# Reading a minibinder's interface with acyl carrier protein

The surface this minibinder covered on bacterial acyl carrier protein consisted of two neighbouring helical patches. One presented two serines and a valine, the other a proline, a threonine and a tyrosine, with acidic residues along their edges. All structures and binding effects described here were computed, and none was measured.

Target sequence: MEVQNPPVKEISAVEIQDWIVAYLADLLETEPEEIDVTIPFDRYGLDSSAAVGLTGDLENWLGTEVEPTLLYDYPTVEALVEHLNSQLKAKR

Starting binder, 88 residues: SSYEEREERRAKFALAILIVLFNLLAKEKGFDYSLNVTDEEVEGMSKDEVKYYYNTIVNYLKSKGVSDDEIEKRLGYALRIVYEVFFQ

The two are predicted to dock like this:
Amino acid sequence: MEVQNPPVKEISAVEIQDWIVAYLADLLETEPEEIDVTIPFDRYGLDSSAAVGLTGDLENWLGTEVEPTLLYDYPTVEALVEHLNSQLKAKR
Amino acid sequence: SSYEEREERRAKFALAILIVLFNLLAKEKGFDYSLNVTDEEVEGMSKDEVKYYYNTIVNYLKSKGVSDDEIEKRLGYALRIVYEVFFQ
């Protein structure tokens, strides 16, 4: 067994989704159950400052880079979570 | 062309992100300059106005001695999206 740095985080896709959903619910002043993970971010009226803030806070929580423009490549919570989960698994 | 309109809206959102990132970078560097443009104002921009803000951001940072490498690292993803839609 090779000596490795400890894992940065062992965060599941479900945990990532729950975090983003809670963040959006708080930001939009609604309940988590009202957040549809299949709807594009721009349909929520998410402004650019919120996009930068969300991805910055997410980056800090995950311990990996999350550029705000990823919201264009992965424009729903579901798509973004799948991408981030895949990225984290590749680093483990 | 609904495809073209969707691409322009995405690129305008990238410009709005670029302005936020620029203001954060300028503040971090101690530059006494920021762009006070709301997301609503960006949505209403003409193509010429989008190009103006893109160039203003890039030219300002270069004039303050920010390297091409740092501009690419900090802003490159947003710059690329705006450029691809509005300049070519």

The binder's helix 1 lay across both patches, using Arg10, Phe13, Ile17, Val20 and Leu21. Its helix 2 brought Asp39 to target Ser48, while helix 5 placed Tyr77 against target Glu67 and Ile81 against target Thr69. Every substitution below was made in the binder and judged against the parent sequence, meaning the best design up to that round.

## The face of helix 1

Round 1 changed Val20 to Tyr, which was predicted to bind worse than the parent sequence. Valine had rested against target Ser48, Ser49 and Val52. Tyrosine kept the last two but lost Ser48, suggesting that a long aromatic side chain fitted this spot less snugly.

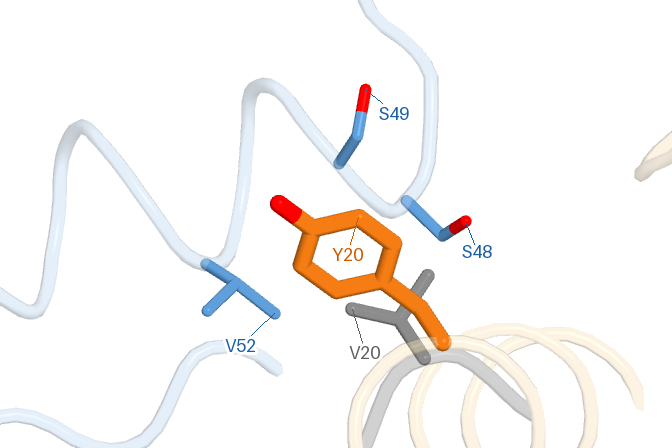
Val20 to Tyr beside target Ser48, Ser49 and Val52, with the old side chain gray, the new one orange and target residues blue. In every panel, a dashed line is a polar contact in that particular model; the text follows the consensus of the predictions, so the two can differ.

According to the prediction for round 2, the Val20 to Ile variant bound less well than the parent. Isoleucine touched the same target residues as valine, so the contacts did not explain the drop. Possibly even one extra carbon was awkward here.

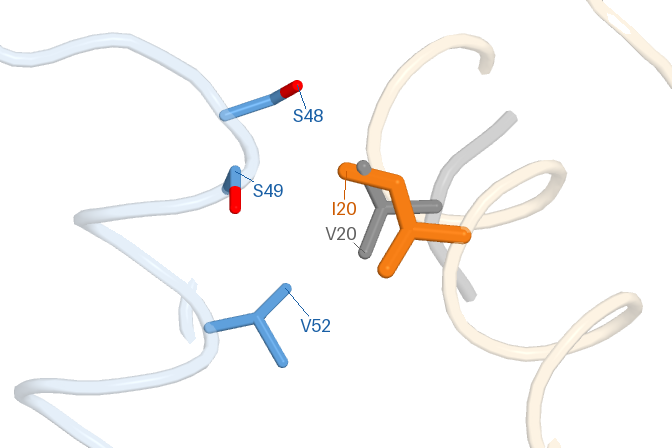
Val20 to Ile beside target Ser48, Ser49 and Val52.

Round 3 tried Arg10 to Val, flagged by the prediction as probably far looser than the parent. Both side chains touched target Tyr72. A short, branched residue may have covered that ring less effectively than arginine's long chain, and valine is also less comfortable in a helix.

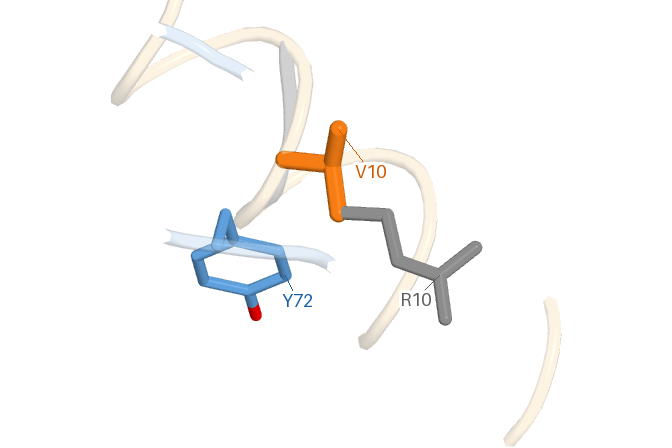
Arg10 to Val near target Tyr72, with the old binder laid onto the new pose.

In round 4, the binder with Ala14 to Trp was a much weaker predicted hit than the parent. Alanine had made no steady target contact, yet with tryptophan the binder could not be placed reliably. The likely inference was that this position, close to target Thr69 and Tyr72, had little room to spare.

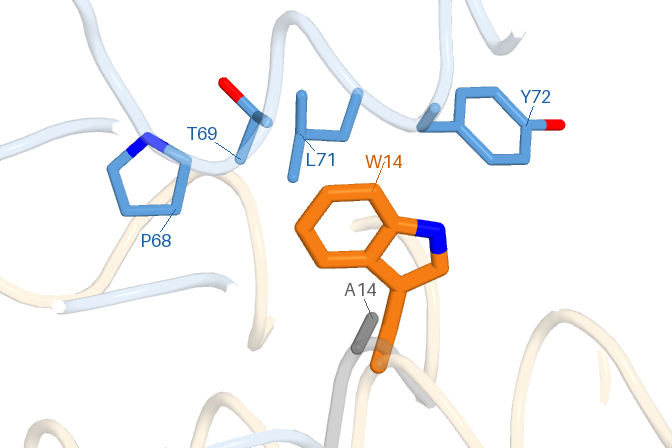
Ala14 to Trp near target Pro68, Thr69, Leu71 and Tyr72.

Round 5 combined Arg10 to Trp with Ala14 to Gln, and predicted binding was far worse than the parent's. Arg10 had leaned on target Tyr72, but the variant gave no trustworthy complex in which to read new contacts. Either substitution could have been responsible.

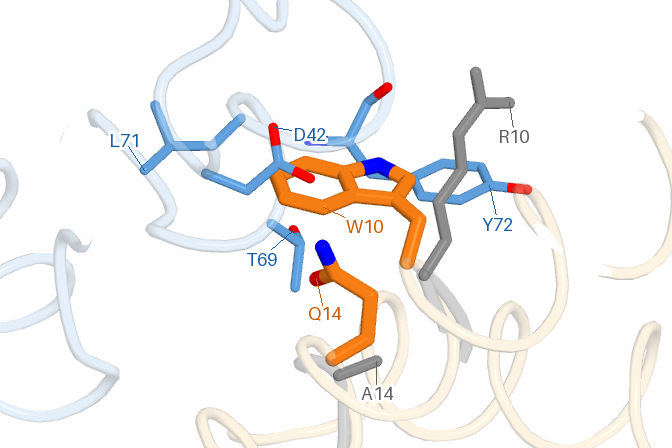
Arg10 to Trp and Ala14 to Gln near target Asp42, Thr69, Leu71 and Tyr72.

## Helix 1 and its flanking contacts

Round 6 paired Arg10 to Glu with Tyr77 to Thr, and the variant was predicted to bind about as well as the parent, which stayed in place. Glu10 still lay against target Tyr72. Thr77 replaced tyrosine's packing against target Glu67 with a hydrogen bond and also touched target Thr69. Binder Phe13 traded target Tyr72 for Asp47, while binder Ile81 picked up that tyrosine. A positive charge at position 10 therefore seemed dispensable, although the two substitutions might have offset each other.

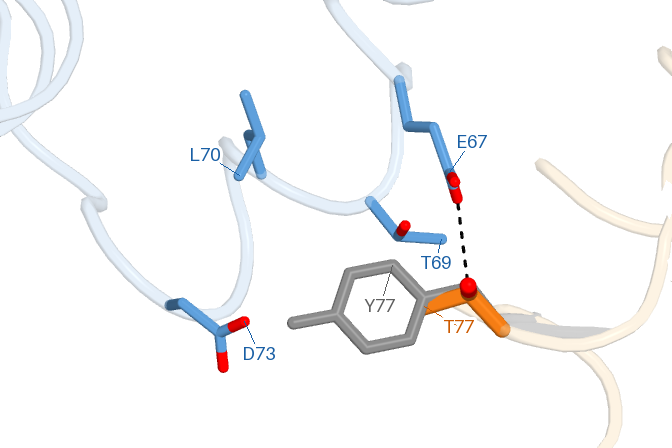
Tyr77 to Thr near target Glu67, Thr69, Leu70 and Asp73.

Round 7, Ala14 to Lys with Asp39 to Ala, was computed as probably much looser than the parent. No dependable binding arrangement emerged. Alanine could not supply the aspartate's hydrogen bonds to target Ser48, and lysine added bulk at position 14, so there were two plausible causes.

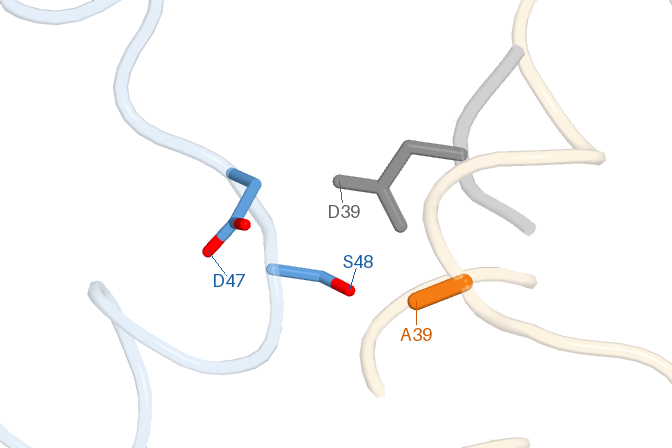
Asp39 to Ala near target Asp47 and Ser48, with the variant laid onto the earlier design's pose.

With Ala16 to His, round 8 gave a far weaker predicted hit than the parent. Alanine had only grazed target Ser48, and the histidine variant had no convincing placement on the target. The ring may have demanded space that a methyl group had left free.

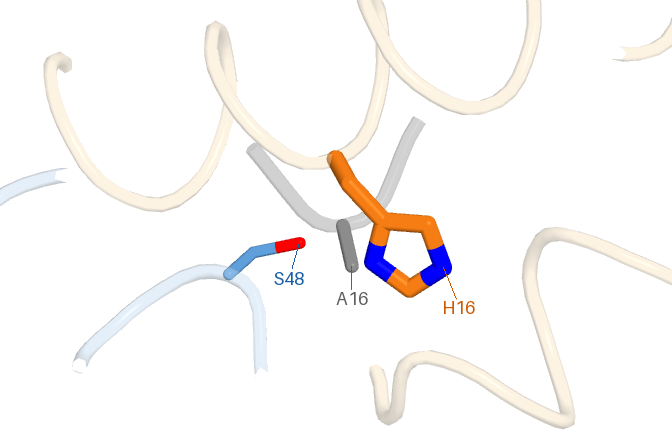
Ala16 to His beside target Ser48.

Versus the parent, Ile17 to Val in round 9 was predicted to bind better, and it was carried forward. Isoleucine had contacted target Pro68 and Thr69, whereas valine kept only Pro68. Losing a contact did not itself explain the gain, but trimming one carbon may have let the helix settle more comfortably while keeping a nonpolar surface against the proline.

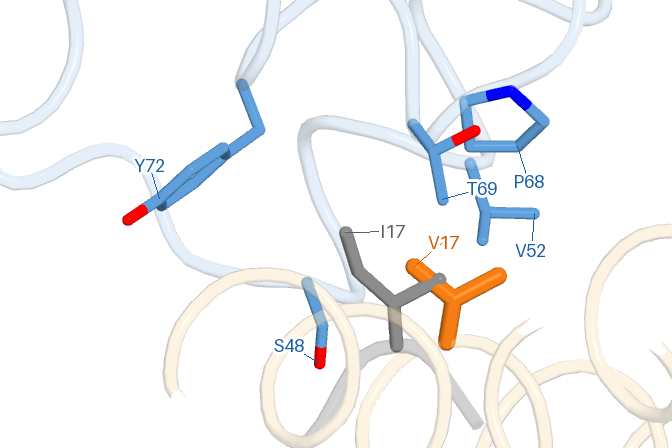
Ile17 to Val among target Ser48, Val52, Pro68, Thr69 and Tyr72.

## Around target Ser48

According to the prediction for round 10, Asp39 to Pro bound far worse than the new parent sequence. Aspartate had hydrogen-bonded to both the backbone and the side chain of target Ser48. Proline, whose side chain can do neither, merely rested against target Asp47. Binder Arg6 also lost its contact with target Tyr72.

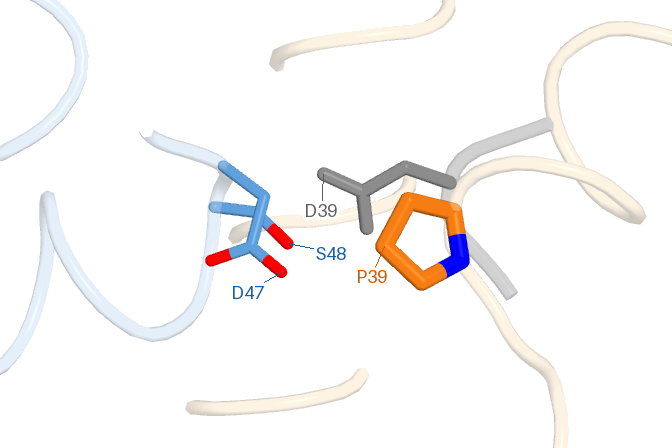
Asp39 to Pro beside target Asp47 and Ser48.

Round 11 tried Asp39 to Lys, flagged in the prediction as probably far looser than the parent. Lysine gave up the Ser48 hydrogen bonds and formed a salt bridge with target Asp42. Binder Arg6 lost target Tyr72, and binder Phe13 lost target Ser48. Pairing with a nearby acid apparently could not replace the aspartate's more specific hold.

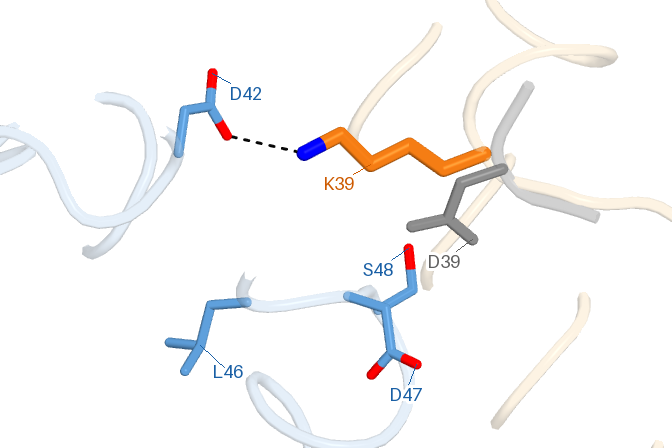
Asp39 to Lys near target Asp42, Leu46, Asp47 and Ser48.

In round 12, the binder with Arg6 to Tyr and Val20 to Tyr was a much weaker predicted hit than the parent. Near the start of helix 1, Tyr6 only brushed target Tyr72, where arginine had packed against it. Tyr20 again missed target Ser48. That substitution had already hurt alone, but on a different parent, so the share owed to Tyr6 remained uncertain.

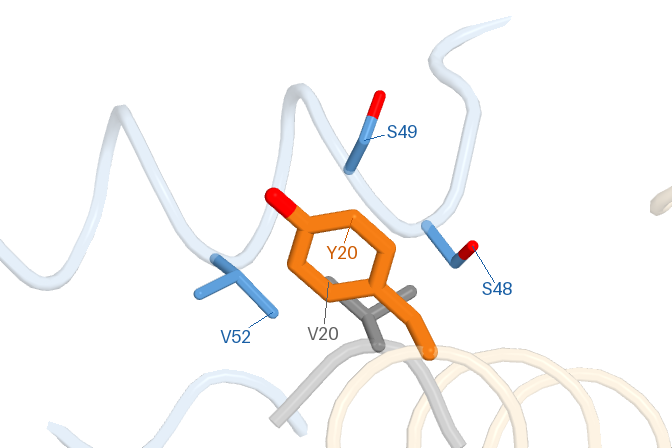
Val20 to Tyr beside target Ser48, Ser49 and Val52.

## Helix 5 and the serine patch

Round 13 changed Tyr77 to Lys and Phe87 to Leu, which together were predicted to bind better than the parent. Both were carried forward. Lys77 packed against target Glu67 as tyrosine had, and its positive charge may have suited that acidic edge, though no salt bridge appeared. Position 87 had no steady target contact before or after. The gain came despite binder Arg6 losing target Tyr72 and binder Phe13 losing target Ser48, and neither substitution could take sole credit.

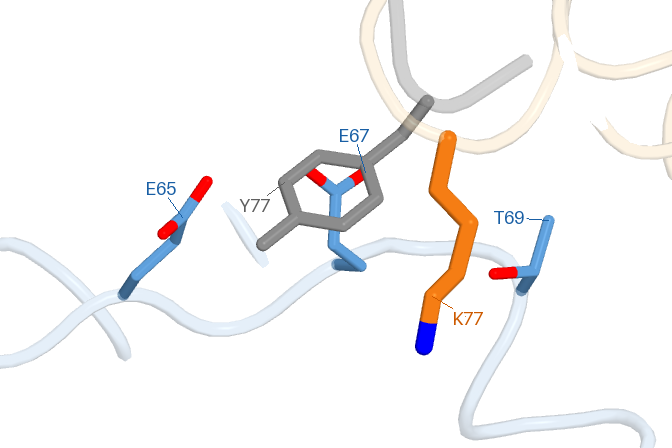
Tyr77 to Lys near target Glu65, Glu67 and Thr69.

The prediction for round 14 had Val20 to Thr binding worse than the updated parent. Threonine hydrogen-bonded to target Ser48 and kept Val52 but lost Ser49, while binder Phe13 regained target Ser48. Since threonine is close to valine in shape, the result suggested that the new hydrogen bond did not repay the cost of removing a hydroxyl from water.

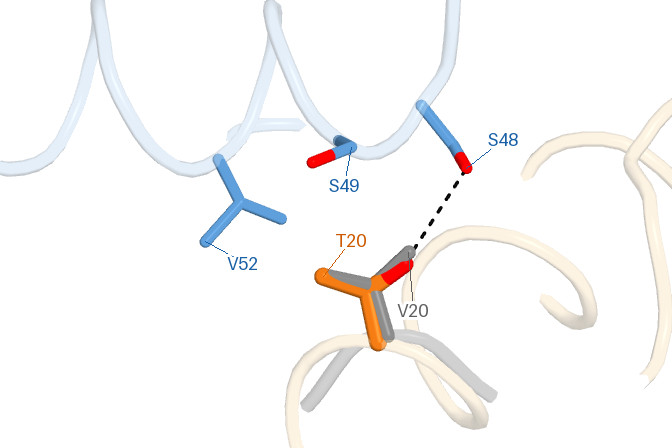
Val20 to Thr beside target Ser48, Ser49 and Val52.

Round 15, Arg80 to Ser, was computed as probably tighter than the parent and was kept. Neither residue made steady contact with the target from this helix 5 position, so the contacts offered no explanation. An indirect effect on the binder's shape was one possibility.

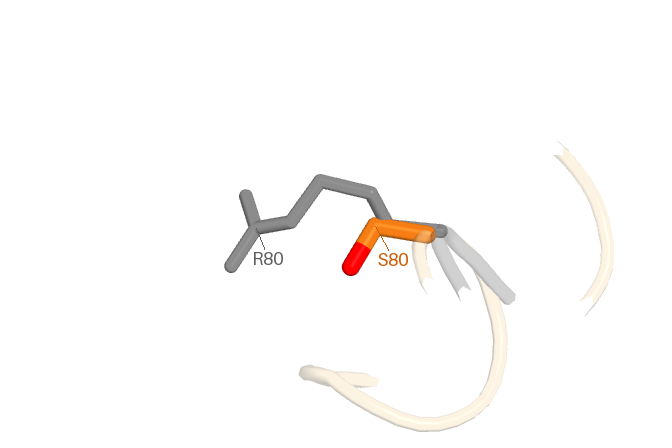
Arg80 to Ser, with no target residue close enough to be drawn.

## Across the two target patches

With Arg9 to Val and Leu21 to Phe, round 16 gave a weaker predicted hit than the parent. Val9 packed against target Tyr72, which arginine had hardly reached, and Phe21 added target Pro68 to leucine's contact with Val52. Broader contact thus did not ensure a better fit, though the cost could not be assigned to either helix 1 substitution.

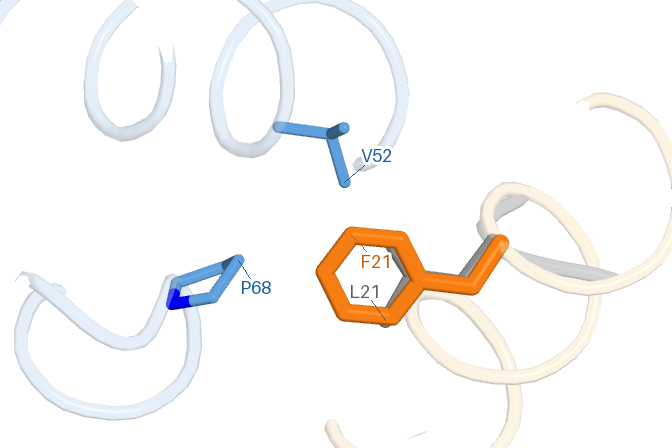
Leu21 to Phe beside target Val52 and Pro68.

Versus the parent, Leu21 to Arg in round 17 was predicted to bind worse. Arginine kept target Val52, reached Pro68 and formed a salt bridge with Glu67. Placing a charged, flexible side chain against those nonpolar residues may have cost more than the salt bridge returned.

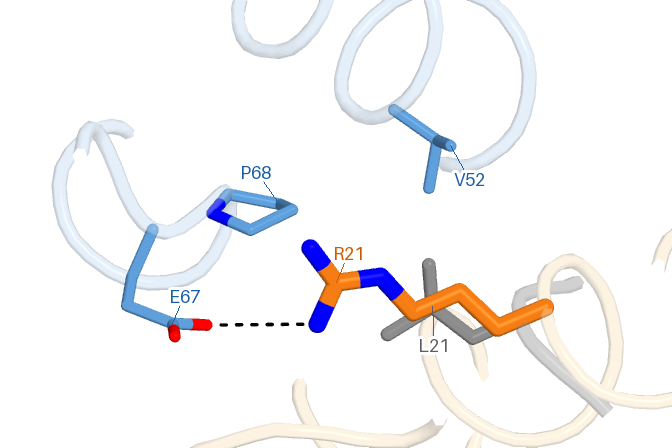
Leu21 to Arg beside target Val52, Glu67 and Pro68.

According to the prediction for round 18, Asp39 to Arg bound less well than the parent. Arginine only skimmed target Ser48 and lost the hydrogen bonds to it. As with the other replacements here, the likely problem was the absence of a short side chain able to accept those bonds.

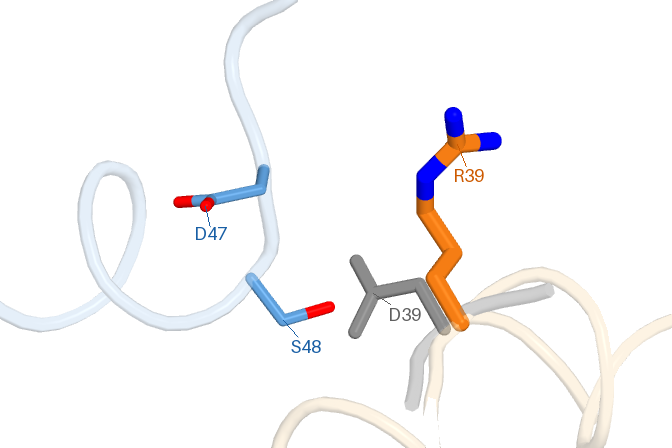
Asp39 to Arg beside target Asp47 and Ser48.

Round 19 tried Ala14 to Tyr, flagged by the prediction as probably far looser than the parent. Alanine had lightly touched target Thr69, whereas tyrosine pressed against both Thr69 and Tyr72. Together with the tryptophan result, this suggested that bulk here disturbed the seating of helix 1 even when it made contacts of its own.

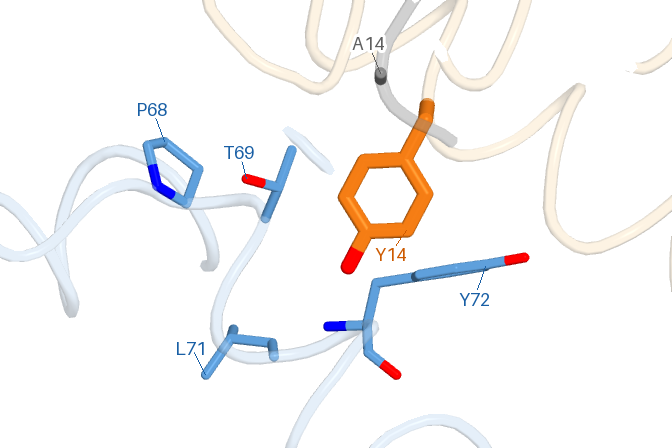
Ala14 to Tyr near target Pro68, Thr69, Leu71 and Tyr72.

## The interface as a whole

The best design was the one from round 15, carrying Ile17 to Val, Tyr77 to Lys, Arg80 to Ser and Phe87 to Leu. It was predicted to bind far better than the start, with a confidently modelled interface.

Final sequence: SSYEEREERRAKFALAVLIVLFNLLAKEKGFDYSLNVTDEEVEGMSKDEVKYYYNTIVNYLKSKGVSDDEIEKRLGKALSIVYEVFLQ

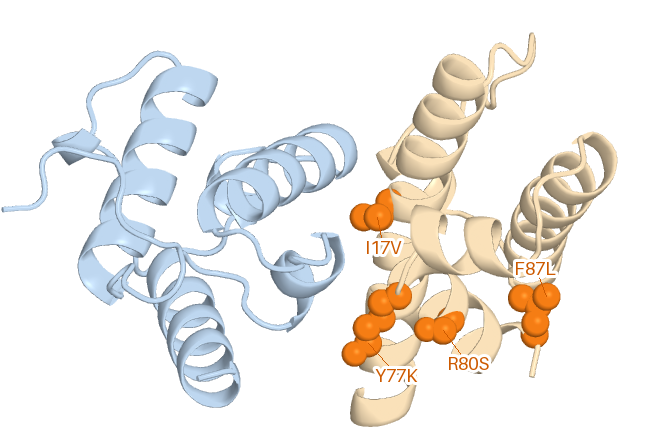
The whole final complex, with the target pale blue, the binder pale orange and side chains that differ from the start as orange spheres.

At the serine patch, the predictions favored binder Asp39 hydrogen-bonding to target Ser48, and compact, nonpolar Val20 covering target Ser48, Ser49 and Val52. Next to these, they favored aliphatic side chains: binder Leu21 against target Val52, and valine over isoleucine at position 17 against target Pro68.

On the other patch, the favored design laid aromatic Phe13 against target Thr69 and Tyr72, and Ile81 against target Thr69. The long chains of binder Arg6 and Arg10 also met that tyrosine, with Arg10 forming a salt bridge to target Asp73. Binder Lys77 met target Glu67 through packing and a backbone hydrogen bond, although its benefit was never isolated.

The predictions favored keeping alanine at binder positions 14 and 16, where making little contact did not mean having room to grow. They argued against larger or polar residues at 20, valine at 10, arginine at 21, and giving up the hydrogen bonds of Asp39, even in exchange for a salt bridge.